The target was a transcriptional repressor from Sphingobacterium.

Target sequence: MKKQKQADHQHTGAVAGLLSQLQSYCVARRMKYSEKRLMVAIKLAEIDRKIEAEELWILLKKDGYPISIASVYLNLGVLVDAGICISERITQRQALYCVRAIA

Starting minibinder sequence: QKKISKKEARERFEKKIDKVASKFPPEYRREFYEDVYEFMDQIIGEFEGDYVDLDDFEQFARTLNQLLDYSARRIRKRIKRRRRKKQ

Backbone model:
Amino acid sequence: MKKQKQADHQHTGAVAGLLSQLQSYCVARRMKYSEKRLMVAIKLAEIDRKIEAEELWILLKKDGYPISIASVYLNLGVLVDAGICISERITQRQALYCVRAIA
Amino acid sequence: QKKISKKEARERFEKKIDKVASKFPPEYRREFYEDVYEFMDQIIGEFEGDYVDLDDFEQFARTLNQLLDYSARRIRKRIKRRRRKKQ
Repeated sequence: MKKQKQADHQHTGAVAGLLSQLQSYCVARRMKYSEKRLMVAIKLAEIDRKIEAEELWILLKKDGYPISIASVYLNLGVLVDAGICISERITQRQALYCVRAIA
Repeated sequence: QKKISKKEARERFEKKIDKVASKFPPEYRREFYEDVYEFMDQIIGEFEGDYVDLDDFEQFARTLNQLLDYSARRIRKRIKRRRRKKQ
């Protein structure tokens, strides 16, 4: 039990740090708590590659998370503004998203 | 630090939304508005008080543009499929 929890903690620890940064940003901006925002951030961190908003939305739906495409776009915007996620425009109409520290 | 009122931000978002919606046949506008008004309502409701930081507003305007592009592509695909079924 503890050994399995230690392995999960290593993966969860990186995500927990990211979520703590996001929460501090939102509190400083007087933004309300949002579980959907946390789900978007967690999924983006798990993917660990550049992704379009629509693909992220499809993957979240495959995981069974009830989220609209509008909520995905909104929360990606918050993550970019918080400095957690970067947005790379590949065309006038398309952008890719990833966590800032891909390595 | 510059700010914009929620009322002005909503008005600016509504203008953007209406301009894009006017390019579609009326029967597709309702679904389009439902998606993008959800975005607007969520962003306005995410902040306490009556104001939004201007930098935040500008970032959300950019993401709104991306949502508008997605919705337009989706609607155009539906129009194209209906033309094929009617042929």

All structures and outcomes described here were computed, not measured in an experiment.

## Mutant 1: E38→V

The model suggested that E38→V left affinity about where it was. In the binder's second helix, E38 had hydrogen-bonded to target S68 and rested against target A70. Valine kept only the latter contact, and binder F39 lost touch with target Y73. The hydrogen bond seemed dispensable, and the starting design remained the running best.

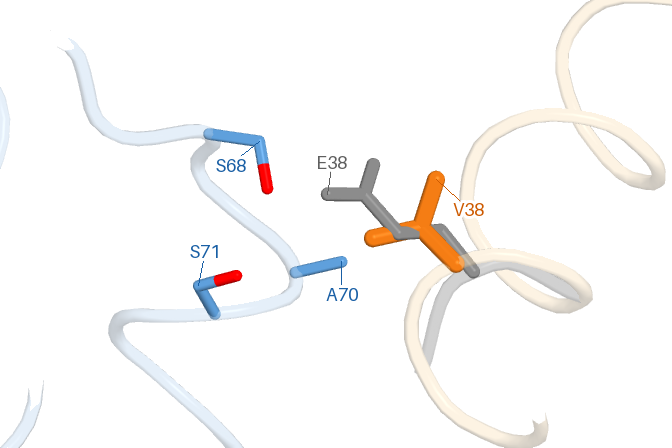
E38→V near target S68, A70 and S71, with the old side chain gray, the new one orange and target residues blue. In every panel, a dashed line is a polar contact in that particular model; the text counts only contacts that most of the models share.

## Mutant 2: Q42→E

Q42→E pushed predicted binding upward. Like glutamine, glutamate at this second-helix position hydrogen-bonded to target S71 and lay against target L74, but it also formed a salt bridge with target K36. Adding charge without much changing shape probably explained the gain, and E42 was carried forward.

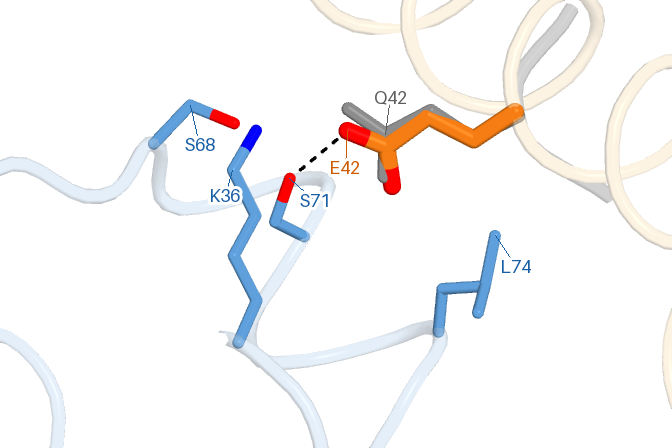
Q42→E with target K36, S68, S71 and L74.

## Mutant 3: G45→D

Following G45→D, the binder was predicted to bind about as strongly as before. Binder G45 hydrogen-bonded to target K32 through its backbone, and aspartate did the same without adding a side-chain contact. The substitution was not kept.

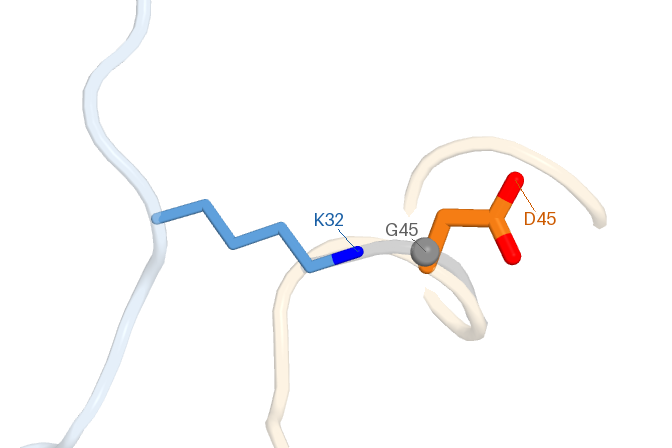
G45→D beside target K32.

## Mutant 4: E46→G

For E46→G, modelled binding was stronger than that of the running best. Glycine, at the end of the second helix, gave up a salt bridge with target R37 and packing against target M31, but retained the backbone hydrogen bond with target K32.

Meanwhile, binder E38 gained a salt bridge with target K36, binder E42 a hydrogen bond to target N75, and binder E48 a backbone hydrogen bond with target R30. Removing the long side chain may have let its neighbors settle more favorably. G46 was carried forward.

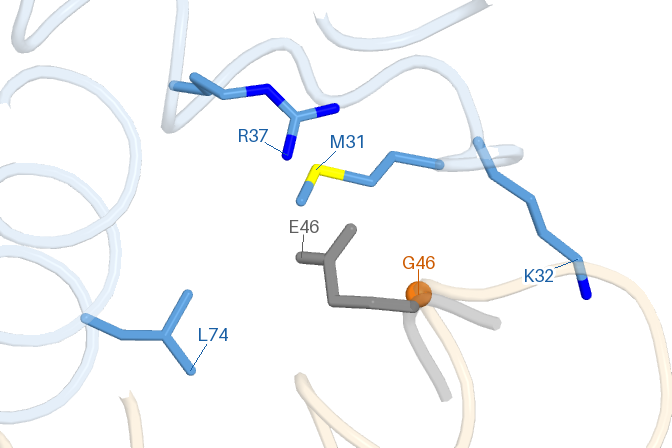
E46→G with target M31, K32, R37 and L74.

## Mutant 5: E42→R

The model suggested that E42→R left affinity far lower than before. Glutamate's hydrogen bonds to target S71 and N75 and its packing against target L74 disappeared, and the binder adopted a different pose, with arginine against target S20. A long, positive side chain apparently did not suit the original site, so E42 stayed.

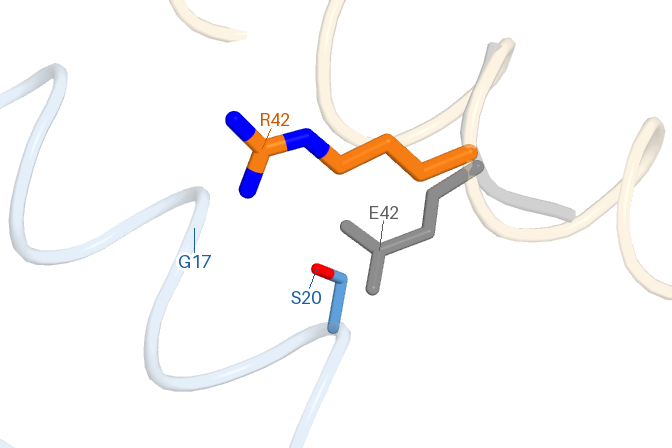
E42→R near target G17 and S20, with the old binder laid onto the new pose.

## Mutant 6: E42→K + E48→P + D69→N

Together, E42→K + E48→P + D69→N pushed predicted binding sharply downward. The binder again sat differently, with its K42 only grazing target S20. Binder E48 had engaged target R30 and K32, and binder D69 had brushed target R93, but neither replacement made a lasting contact.

Charge reversal at position 42 was a plausible cause, given the arginine result, although this mutant could not separate the substitutions. None was kept.

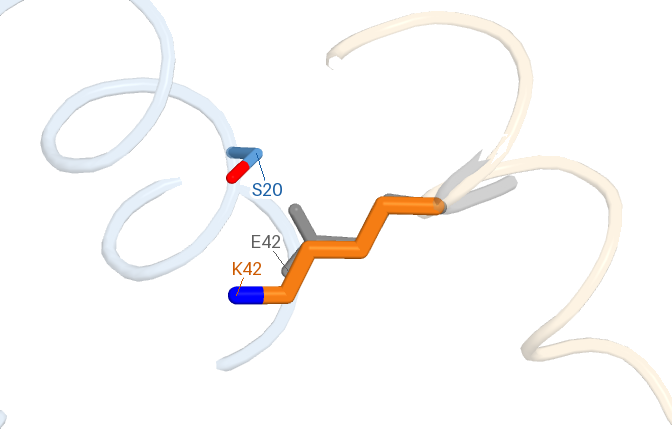
E42→K near target S20, with the old binder laid onto the new pose.

## Mutant 7: G49→D

Following G49→D, the binder was predicted to bind more strongly. This loop glycine had made no stable contact, whereas aspartate lay against target R30 and took over the salt bridge to it from binder E48. Binder D53 also gained packing against target R29. Position 49 may have offered a better placement for the negative charge, and D49 joined the running best.

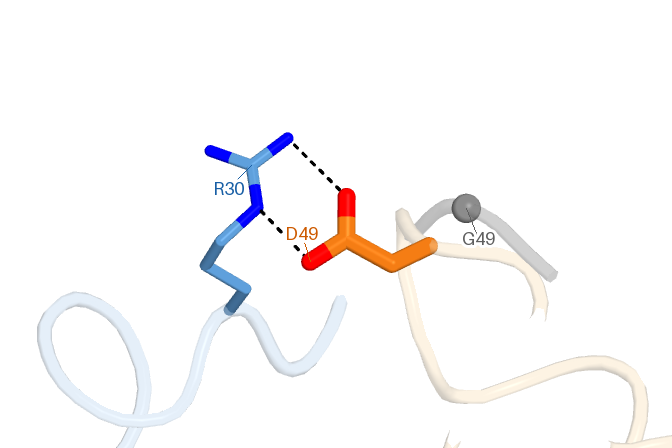
G49→D beside target R30.

## Mutant 8: A9→I + E38→D + I43→V

For A9→I + E38→D + I43→V, computed binding was stronger than that of the running best. Position 9, in the first helix, had no persistent target contact before or after. The shorter acid at binder position 38 lost the salt bridge to target K36 and the hydrogen bond to target S68, while binder V43 preserved isoleucine's contact with target L74.

These contacts did not explain the gain, and no single substitution could be credited. All three were carried forward.

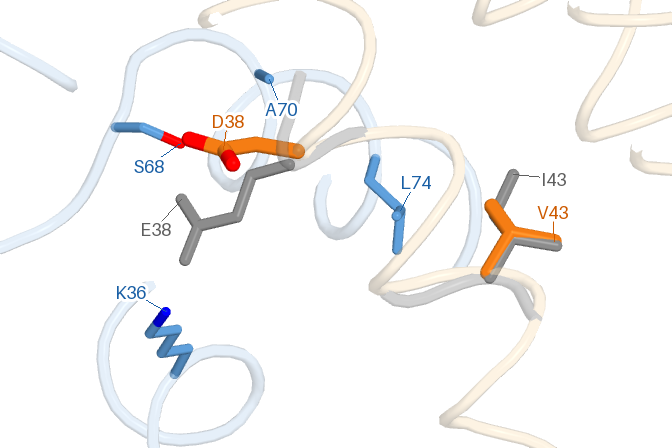
E38→D + I43→V with target K36, S68, A70 and L74.

## Mutant 9: G46→S

The model suggested that G46→S left affinity roughly unchanged. Serine maintained the backbone hydrogen bond with target K32, although binder D53 no longer packed against target R29. A small side chain thus seemed tolerable here, but the running best retained G46.

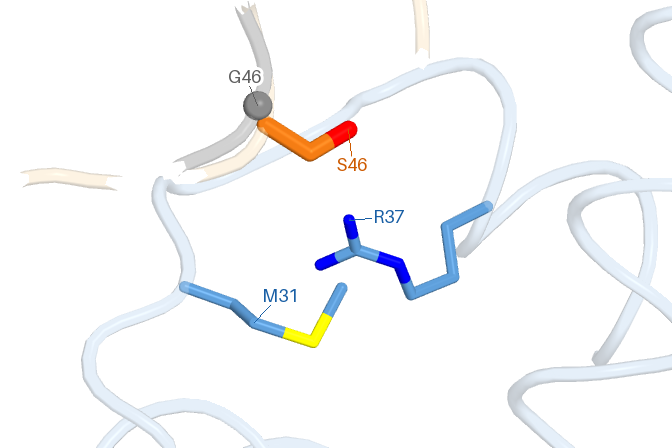
G46→S with target M31 and R37.

## Mutant 10: G45→E

G45→E basically moved predicted binding neither up nor down. Glycine by now only skimmed target K32, and glutamate restored a backbone hydrogen bond to it. Elsewhere, binder D53 lost its packing against target R29, and binder Q59 its hydrogen bond to target G77. As with aspartate, the acidic group found no partner, and G45 stayed.

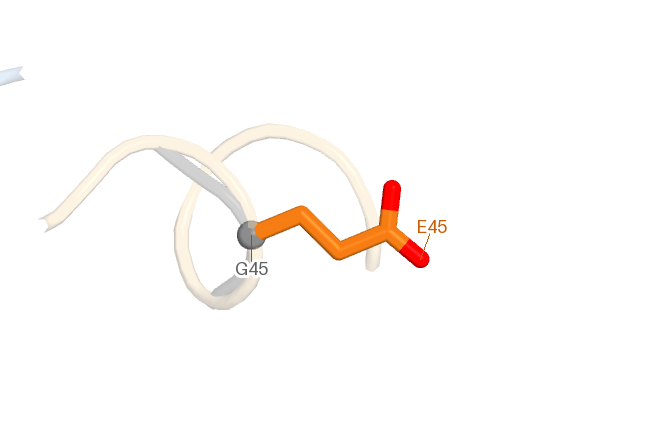
G45→E, with no target residue near enough to be drawn.

## Mutant 11: D69→N

Following D69→N, the binder was expected to bind about as strongly as before. Both side chains, on the third helix, leaned against target R93, suggesting that the charge mattered little. Binder Q59 lost its hydrogen bond to target G77 without evident cost. The substitution was not kept, but it now seemed an unlikely cause of mutant 6's decline.

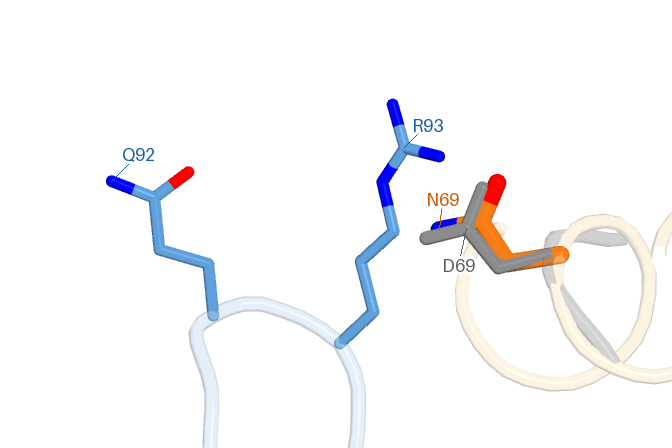
D69→N with target Q92 and R93.

## Mutant 12: Q59→E

For Q59→E, modelled binding was weaker than that of the running best. From the third helix, glutamine had hydrogen-bonded to the backbone of target G77. Glutamate touched target G77, V80 and D81 but lacked the amide needed to donate that bond. Since other mutants lost the bond harmlessly, placing a negative charge beside target D81 was the likelier problem. Q59 was retained.

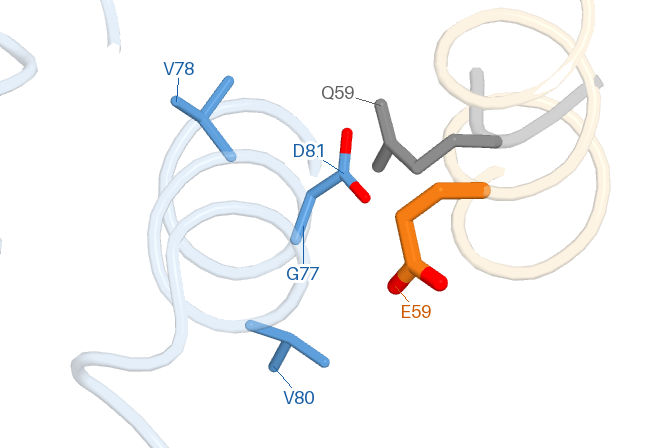
Q59→E with target G77, V78, V80 and D81.

## Mutant 13: D49→W

The model suggested that D49→W left affinity far lower than before. Tryptophan forfeited the salt bridge with target R30 and found no stable contact of its own. The pose shifted, taking binder F39 and E42 off target L74 and toward target I69 and S68, respectively. Added bulk probably compounded the loss of charge, since uncharged glycine had supported the original pose. D49 stayed.

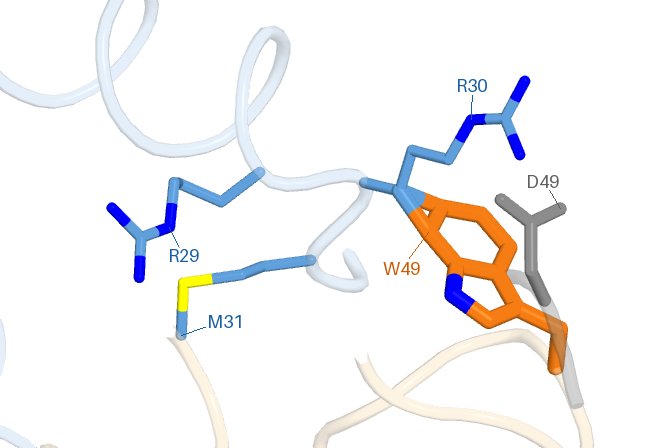
D49→W with target R29, R30 and M31.

## Mutant 14: D56→N

D56→N produced essentially no movement in predicted binding. This third-helix position traded a salt bridge with target R29 for hydrogen bonds to target Y25, R29 and D81, while binder D55 picked up a salt bridge to that arginine. The gains and losses may have balanced, and the running best kept D56.

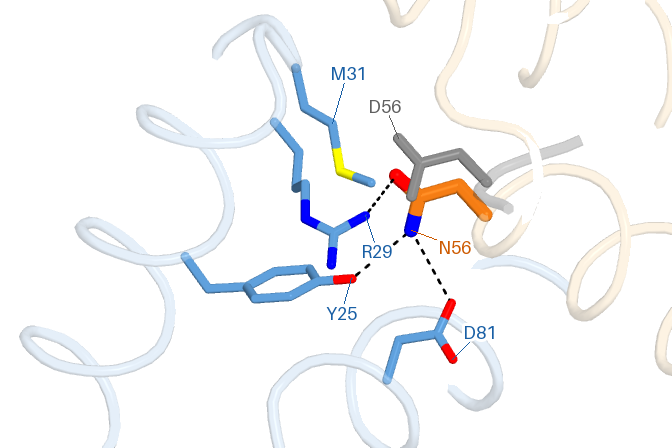
D56→N with target Y25, R29, M31 and D81.

## Mutant 15: G46→E

Following G46→E, the binder was predicted to bind much more weakly. The restored glutamate regained its salt bridge with target R37 and touched target L74, but the losses included binder E42's hydrogen bond to target N75. That bond had appeared with E46→G, supporting the inference that a long side chain here disturbed neighboring contacts. G46 was retained.

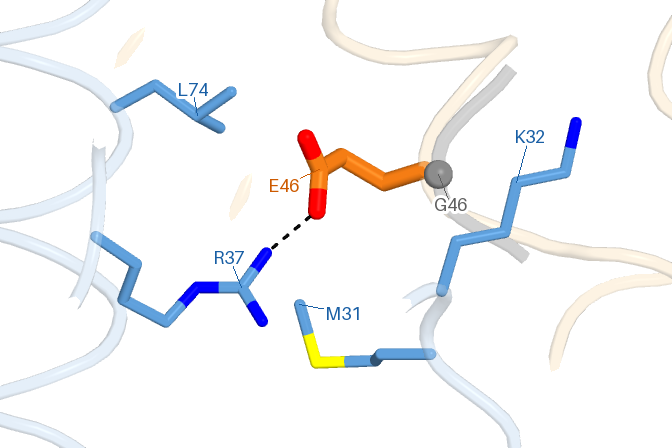
G46→E with target M31, K32, R37 and L74.

## Mutant 16: F60→L

For F60→L, computed binding was about on par with that of the running best. On the third helix, phenylalanine had nestled against target M31, L74 and V78, whereas leucine scarcely reached target L74. Binder Q66 also lost its hydrogen bond to target Y97. The contacts did not explain why these losses were tolerated, and F60 stayed.

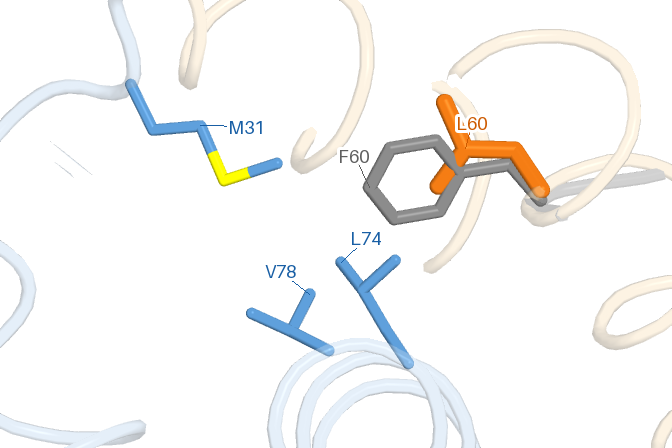
F60→L with target M31, L74 and V78.

## The final design and what the predictions favored

The overall best was mutant 8, carrying A9→I + E38→D + Q42→E + I43→V + E46→G + G49→D. Its predicted binding was far better than the starting design's, and its interface was modelled with confidence.

Final sequence: QKKISKKEIRERFEKKIDKVASKFPPEYRREFYEDVYDFMDEVIGGFEDDYVDLDDFEQFARTLNQLLDYSARRIRKRIKRRRRKKQ

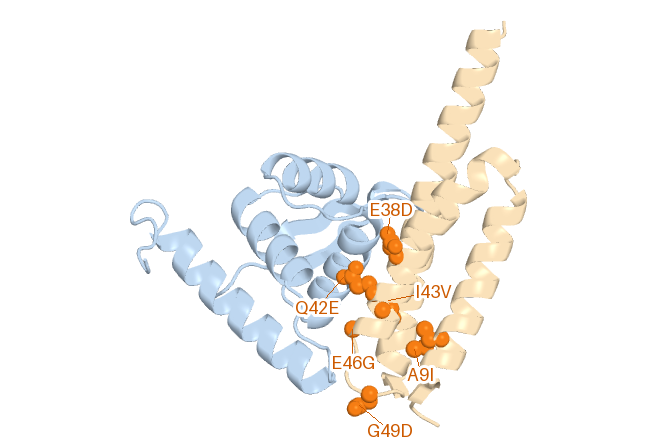
The whole final complex, with the target pale blue, the binder pale orange and side chains that differ from the start as orange spheres.

The favored design covered target M31, A70, Y73, L74 and V78 with hydrophobic and aromatic side chains from binder F39, V43, F47, F60, L67 and Y70. Most of these were never varied, and position 60 tolerated leucine. Alongside them, binder D53 and D56 paired with target R29, although the charge at position 56 appeared replaceable.

Most clearly, the predictions favored glutamate at binder position 42 facing target S71 and N75, a small residue at 46 bonding through its backbone to target K32, aspartate at 49 for target R30, and neutral glutamine at 59 beside target G77 and D81. Binder positions 38, 45 and 69 were indifferent to the single substitutions tried. The predictions argued against positive charge at 42, glutamate at 46 or 59, and tryptophan at 49.